The surface this binder covers is a mostly helical patch of aromatic, aliphatic and charged side chains on a leucine-rich repeat protein from Gemmata. The binder is a 75-residue minibinder that lays its first and third helices across the patch. All structures and binding outcomes here come from computation, and none is a measurement.

Target sequence: MFADWLEETARPAAIARARFIRLQIELANTSPDTATYPQHNFDLADEIDSLAVRWMRSWLTEFPPQVARTVWSQRLGAGAFRRGFLDGVRLSPKMFLATAPALFAAAPITSLHLHGEYSDGKMTALFTSPYLHKLHSVRLSGGWCGDRIARRLAKCSDLGAVRELDLSGCWLSDHGALDLARSPALARLSVLRVCRNRLTGFGVYMLASASTLSPLARFDAAENPGVRAPRW

Starting binder: MSEEEAFDAYFMEQSSLLYWSIDQKKSLEEARKMMEEVMDRFLKEYDFSEEYKNIMKELIEEMLAFMKWHEKQNS

On the target, one helical stretch presents Asp174, His175, Leu178 and Arg182, and another presents Gly201, Phe202, Tyr205 and Met206, just after the loop residue Thr200. Each candidate is made from the running best, initially the starting binder, and all changes are to the binder.

The binder bearing I55Y and F66M is predicted to underperform the running best by a wide margin. In helix 3, Ile55 rests against target Arg182, while Phe66 covers target Gly201, Phe202 and Tyr205. The variant cannot be placed reliably, so its contacts are unknown. Either the added bulk at 55 or the lost ring at 66 could be responsible.

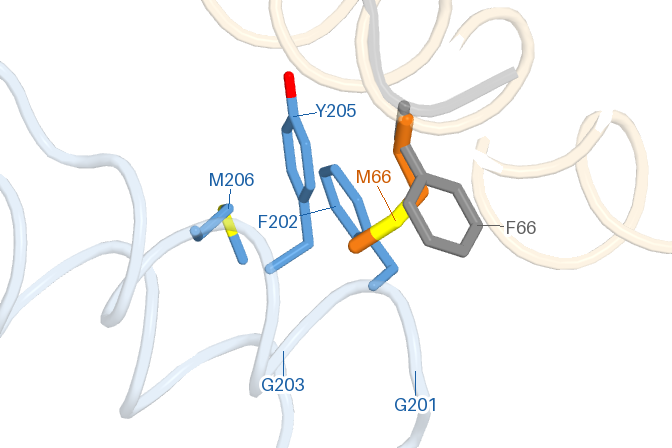
F66M, laid onto the earlier pose near target Gly201, Phe202 and Tyr205, with the old side chain gray, the new one orange and target residues blue. The close-ups each come from a single predicted structure, whose polar contacts are dashed; a bond that most other predictions lack is treated as absent in the text.

The Y19S and E58Y variant, set against the running best, is a roughly equivalent binder in the prediction, and is not kept. Tyr19 in helix 1 hydrogen-bonds to target Thr200 and the backbone of Gly201 and Phe202, whereas serine makes no lasting contact. In helix 3, Tyr58 trades a salt bridge with target Arg182 for packing against Leu178 and Arg182. Binder Leu59 and Ala65 also gain contacts, so new packing may offset the lost polar bonds.

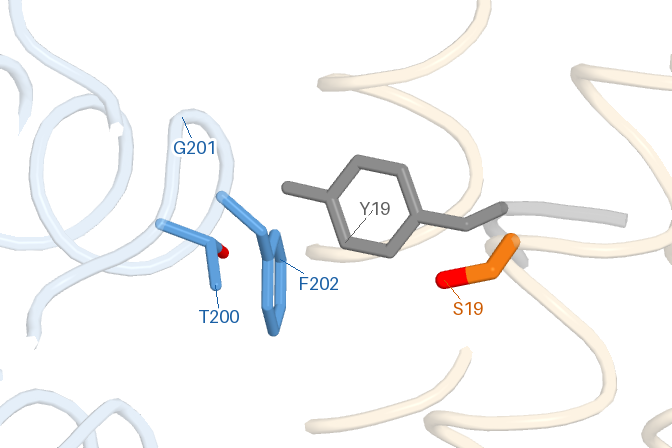
Y19S beside target Thr200, Gly201 and Phe202.

With E4P and F11Y, predicted binding falls far below the running best. In helix 1, Glu4 forms a salt bridge with target Arg151, and Phe11 sits against Asp174, His175 and Leu178. No trustworthy pose emerges. Proline removes the charge and can disturb a helix, while tyrosine brings a hydroxyl that may be hard to accommodate.

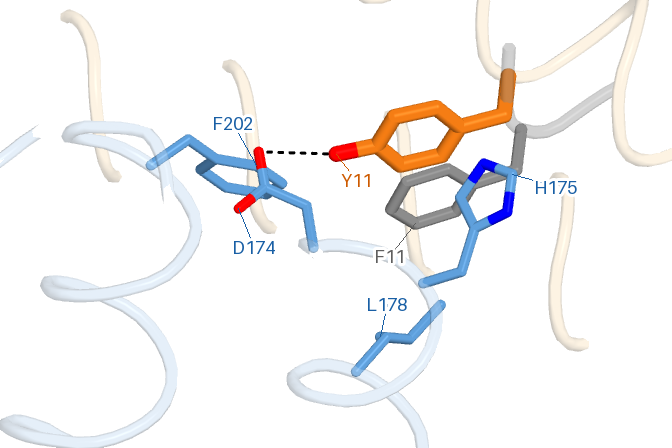
F11Y with target Asp174, His175, Leu178 and Phe202.

The binder bearing E58N and F66I is expected to underperform the running best badly. Its placement is uncertain, but asparagine cannot reproduce Glu58's salt bridge to target Arg182, and branched isoleucine lacks the flat face that Phe66 offers the target. The two effects cannot be separated.

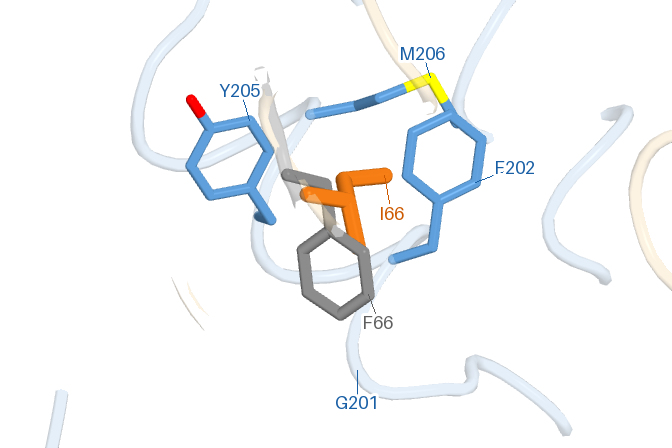
F66I, laid onto the earlier pose near target Gly201, Phe202, Tyr205 and Met206.

The S16E variant is a stronger predicted binder and becomes the running best. Neither serine nor glutamate at this helix 1 position keeps a contact with the target, so contacts do not explain the gain. Glutamate favors helices more than serine does, which may steady the binder.

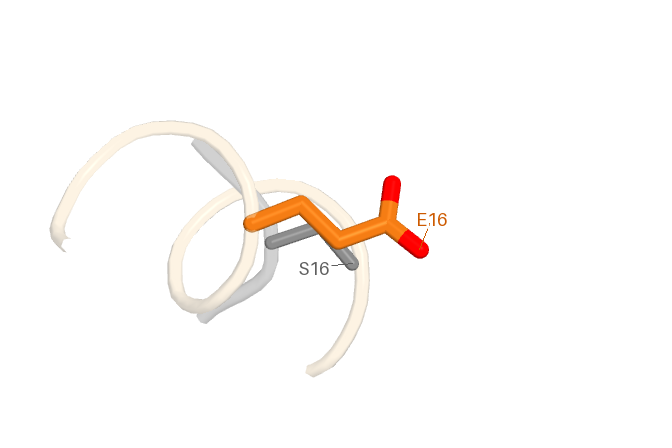
S16E, with no target residue close enough to draw.

The F11L and W69F variant's modelled binding underperforms the running best. Phe11 touches target Asp174, His175 and Leu178, but leucine reaches only His175. In helix 3, Phe69 still meets target Tyr205, as the larger tryptophan does. Reduced coverage at 11 is the visible loss, though the smaller ring at 69 may contribute.

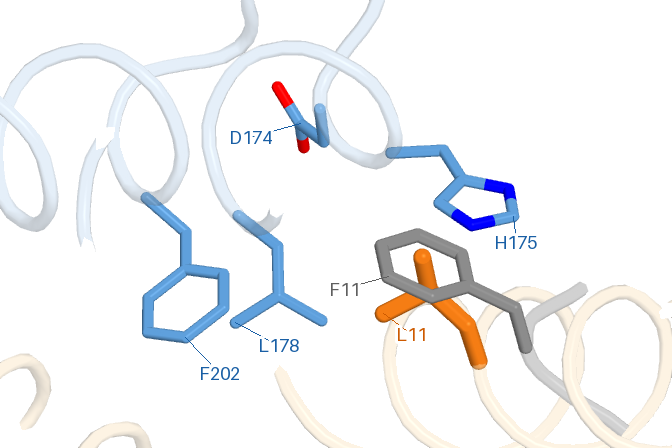
F11L with target Asp174, His175, Leu178 and Phe202.

The binder bearing M1P and D8E is predicted to outperform the running best, and both changes are carried forward. Position 1, in the opening loop, stays off the target with either residue. In helix 1, Glu8 keeps aspartate's hydrogen bond to target His175 and also leans against that residue. Its extra methylene may improve the fit, but the gain belongs to the pair.

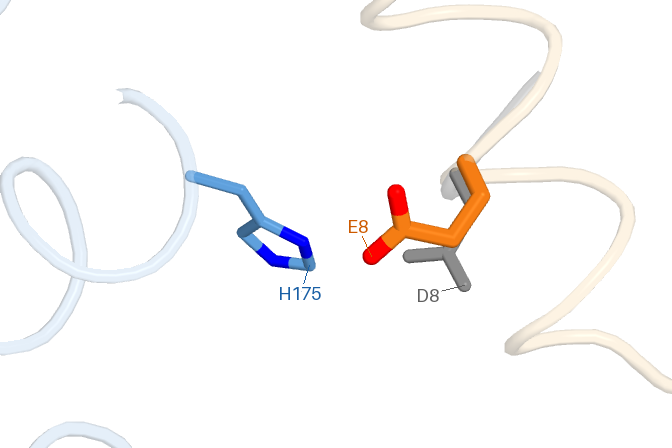
D8E beside target His175.

The E4W and F7L variant, set against the running best, is a much weaker predicted binder. Glu4 pairs with target Arg151, and Phe7 in helix 1 lies over His175 and Leu178. With no dependable pose, one can only infer that losing the charge pair, the aromatic cover or both loosens this end of the interface.

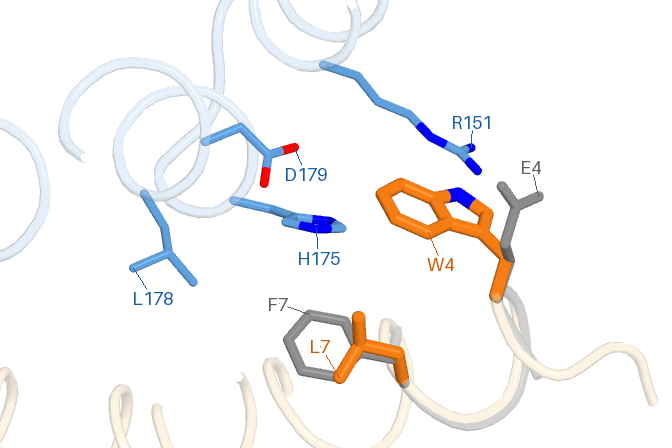
E4W and F7L, laid onto the earlier pose near target Arg151, His175, Leu178 and Asp179.

With I22D and A65M, computed binding drops far below the running best, and the variant's position on the target is unresolved. Ile22 in helix 1 has no regular target contact, but a charge there could disturb the binder's own packing. Ala65 in helix 3 already touches target Tyr205, so methionine may crowd it.

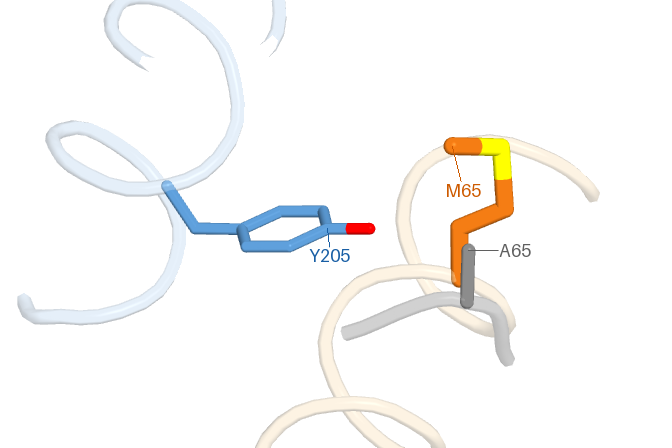
A65M, laid onto the earlier pose beside target Tyr205.

The binder bearing F42H performs like the running best in the prediction, and is not kept. Position 42 is in helix 2, and neither ring engages the target. Binder Glu8 loses its packing against target His175 at no evident cost, which suggests that contact is minor.

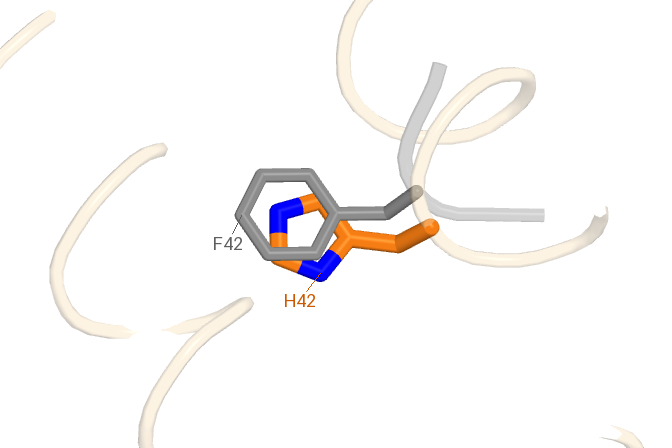
F42H, with no target residue close enough to draw.

The Y19N and M63K variant is expected to be a far weaker binder than the running best. Asparagine keeps none of Tyr19's contacts with target Thr200, Gly201 and Phe202. In helix 3, Lys63 still touches target Phe202, but puts a charge where methionine offers a nonpolar surface. Binder Glu8 again loses its packing against His175. Either change could account for the drop.

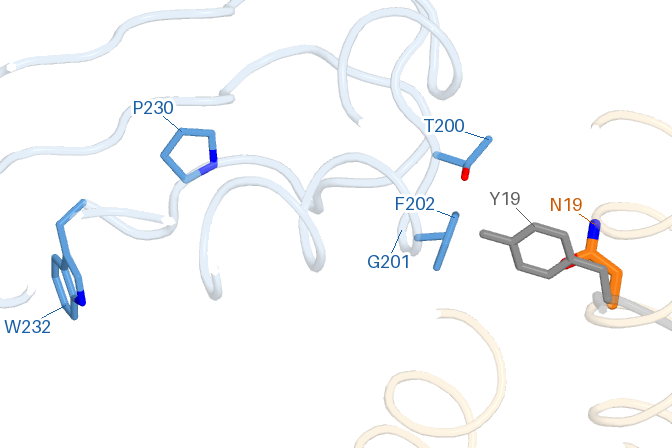
Y19N near target Thr200, Gly201 and Phe202.

The E58D and L59Q variant's predicted binding greatly underperforms the running best. Aspartate keeps the charge but loses the salt bridge to target Arg182, probably because it is too short. Gln59 still meets target Phe202, with a polar amide in place of leucine's hydrocarbon. New contacts from binder Phe11 to Phe202 and from Glu62 to Met206 evidently do not compensate.

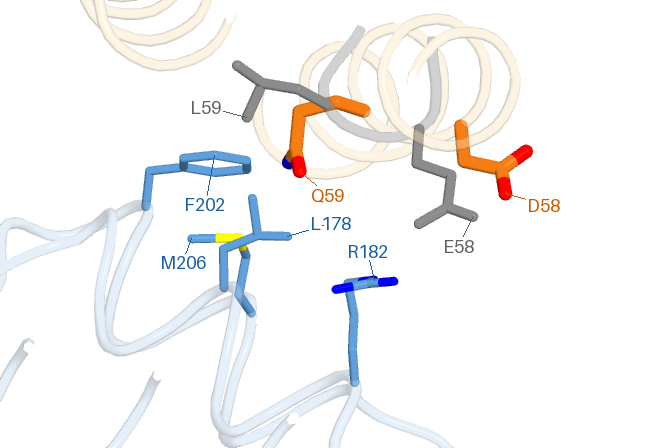
L59Q and E58D with target Leu178, Arg182, Phe202 and Met206.

The binder bearing Y19V alone is predicted to fall well short of the running best. Valine loses all the contacts with target Thr200, Gly201 and Phe202, and binder Phe11 slips off Leu178. This suggests that Tyr19's reach and hydrogen bonding matter. The earlier Y19S candidate may have held level because Tyr58 compensated, or because serine is better tolerated here.

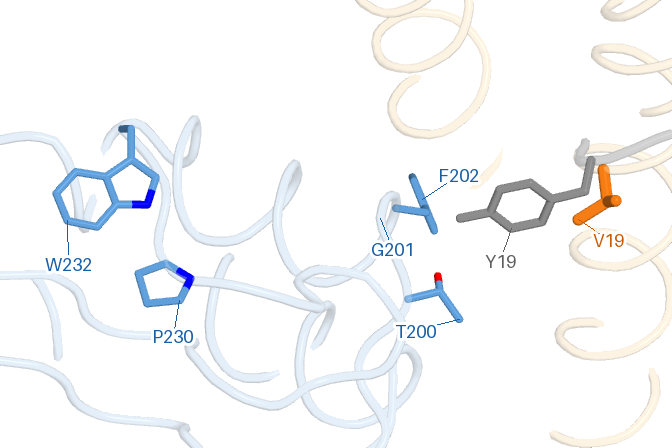
Y19V near target Thr200, Gly201 and Phe202.

The F11V variant is a far weaker binder than the running best in the model, which finds no reliable pose for it. This single change points to Phe11 as an anchor. Valine is probably too small to span target Asp174, His175 and Leu178, consistent with the contacts that leucine loses.

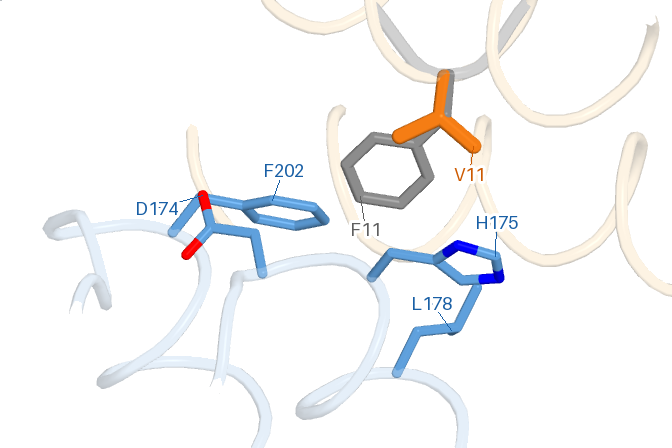
F11V, laid onto the earlier pose near target Asp174, His175, Leu178 and Phe202.

The F66Y variant's computed binding underperforms the running best. Tyrosine touches the same target residues, Gly201, Phe202 and Tyr205, so contacts alone do not explain the loss. The hydroxyl may be awkward in a snug, nonpolar site. Together with the methionine and isoleucine pairs, this suggests a preference for an unsubstituted ring.

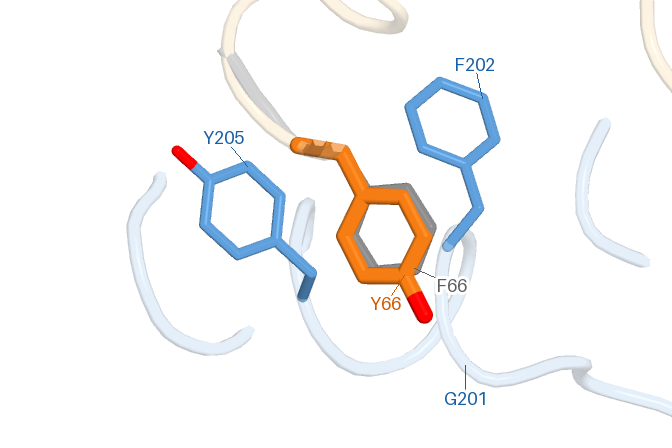
F66Y against target Gly201, Phe202 and Tyr205.

The binder bearing S21L and E62R is predicted to outperform the running best, and replaces it. Position 21 in helix 1 is out of contact before and after. In helix 3, Glu62 touches only target Phe202, whereas Arg62 spans Leu178, Phe202 and Met206, and binder Glu58 adds packing against Arg182. Arginine's long chain and flat tip plausibly suit this hydrophobic, aromatic surface, although Leu21 may also help by stabilizing its helix.

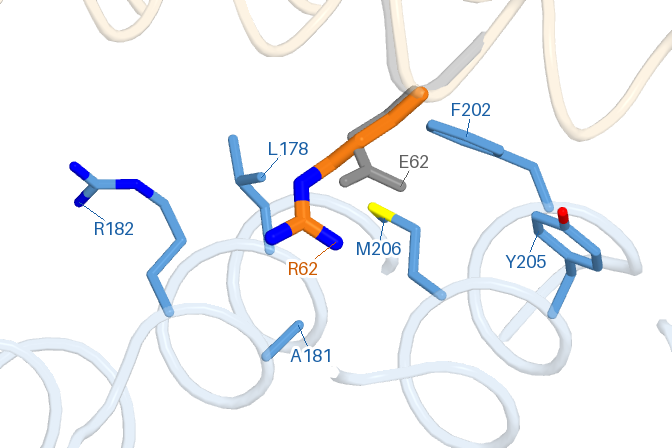
E62R among target Leu178, Arg182, Phe202 and Met206.

The A9L and F42H variant, set against the running best, is about equivalent in predicted binding, and is not adopted. Neither position 9 in helix 1 nor position 42 in helix 2 engages the target, before or after. Binder Glu4 gains packing against target Arg151 without apparent benefit.

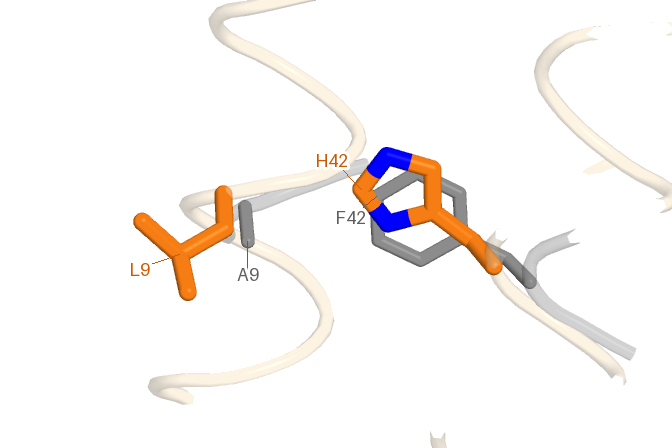
A9L and F42H, with no target residue close enough to draw.

The overall best design carries M1P, D8E, S16E, S21L and E62R. It is predicted to bind far better than the starting binder, with a confidently modelled interface.

Final binder: PSEEEAFEAYFMEQSELLYWLIDQKKSLEEARKMMEEVMDRFLKEYDFSEEYKNIMKELIERMLAFMKWHEKQNS

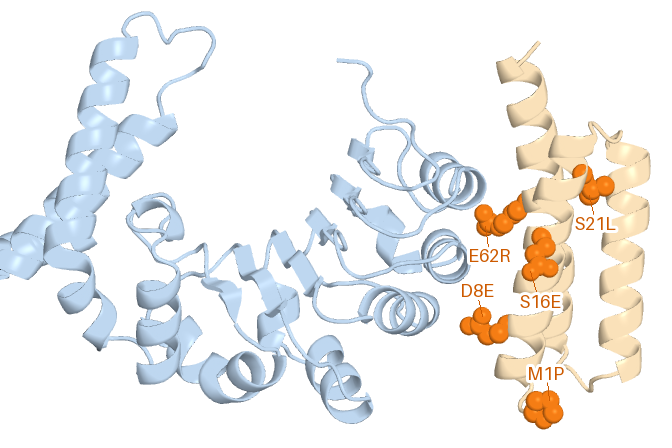
The final complex, with the target pale blue, the binder pale orange and the side chains that differ from the start as orange spheres.

For this target, the predictions favor phenylalanine at binder position 11 over target Asp174, His175 and Leu178, phenylalanine at 66 over Gly201, Phe202 and Tyr205, and tyrosine at 19 to hydrogen-bond around Thr200. Single changes support all three. The best design also surrounds target Phe202 with nonpolar Leu18, Leu59 and Met63 and the long Arg62, and meets Tyr205 with small Ala65 and aromatic Trp69. Phe7 and Glu8 serve target His175, while Ile55 and Glu58 serve Arg182, though the evidence for these supporting positions comes from paired changes or contacts alone.

The predictions argue against shrinking the aromatics at 11 and 19 or adding a hydroxyl at 66. Less certainly, they disfavor shortening Glu58, making 59 or 63 polar, and enlarging 65. Away from the interface, they favor glutamate at 16, so positions that never touch the target deserve attention too.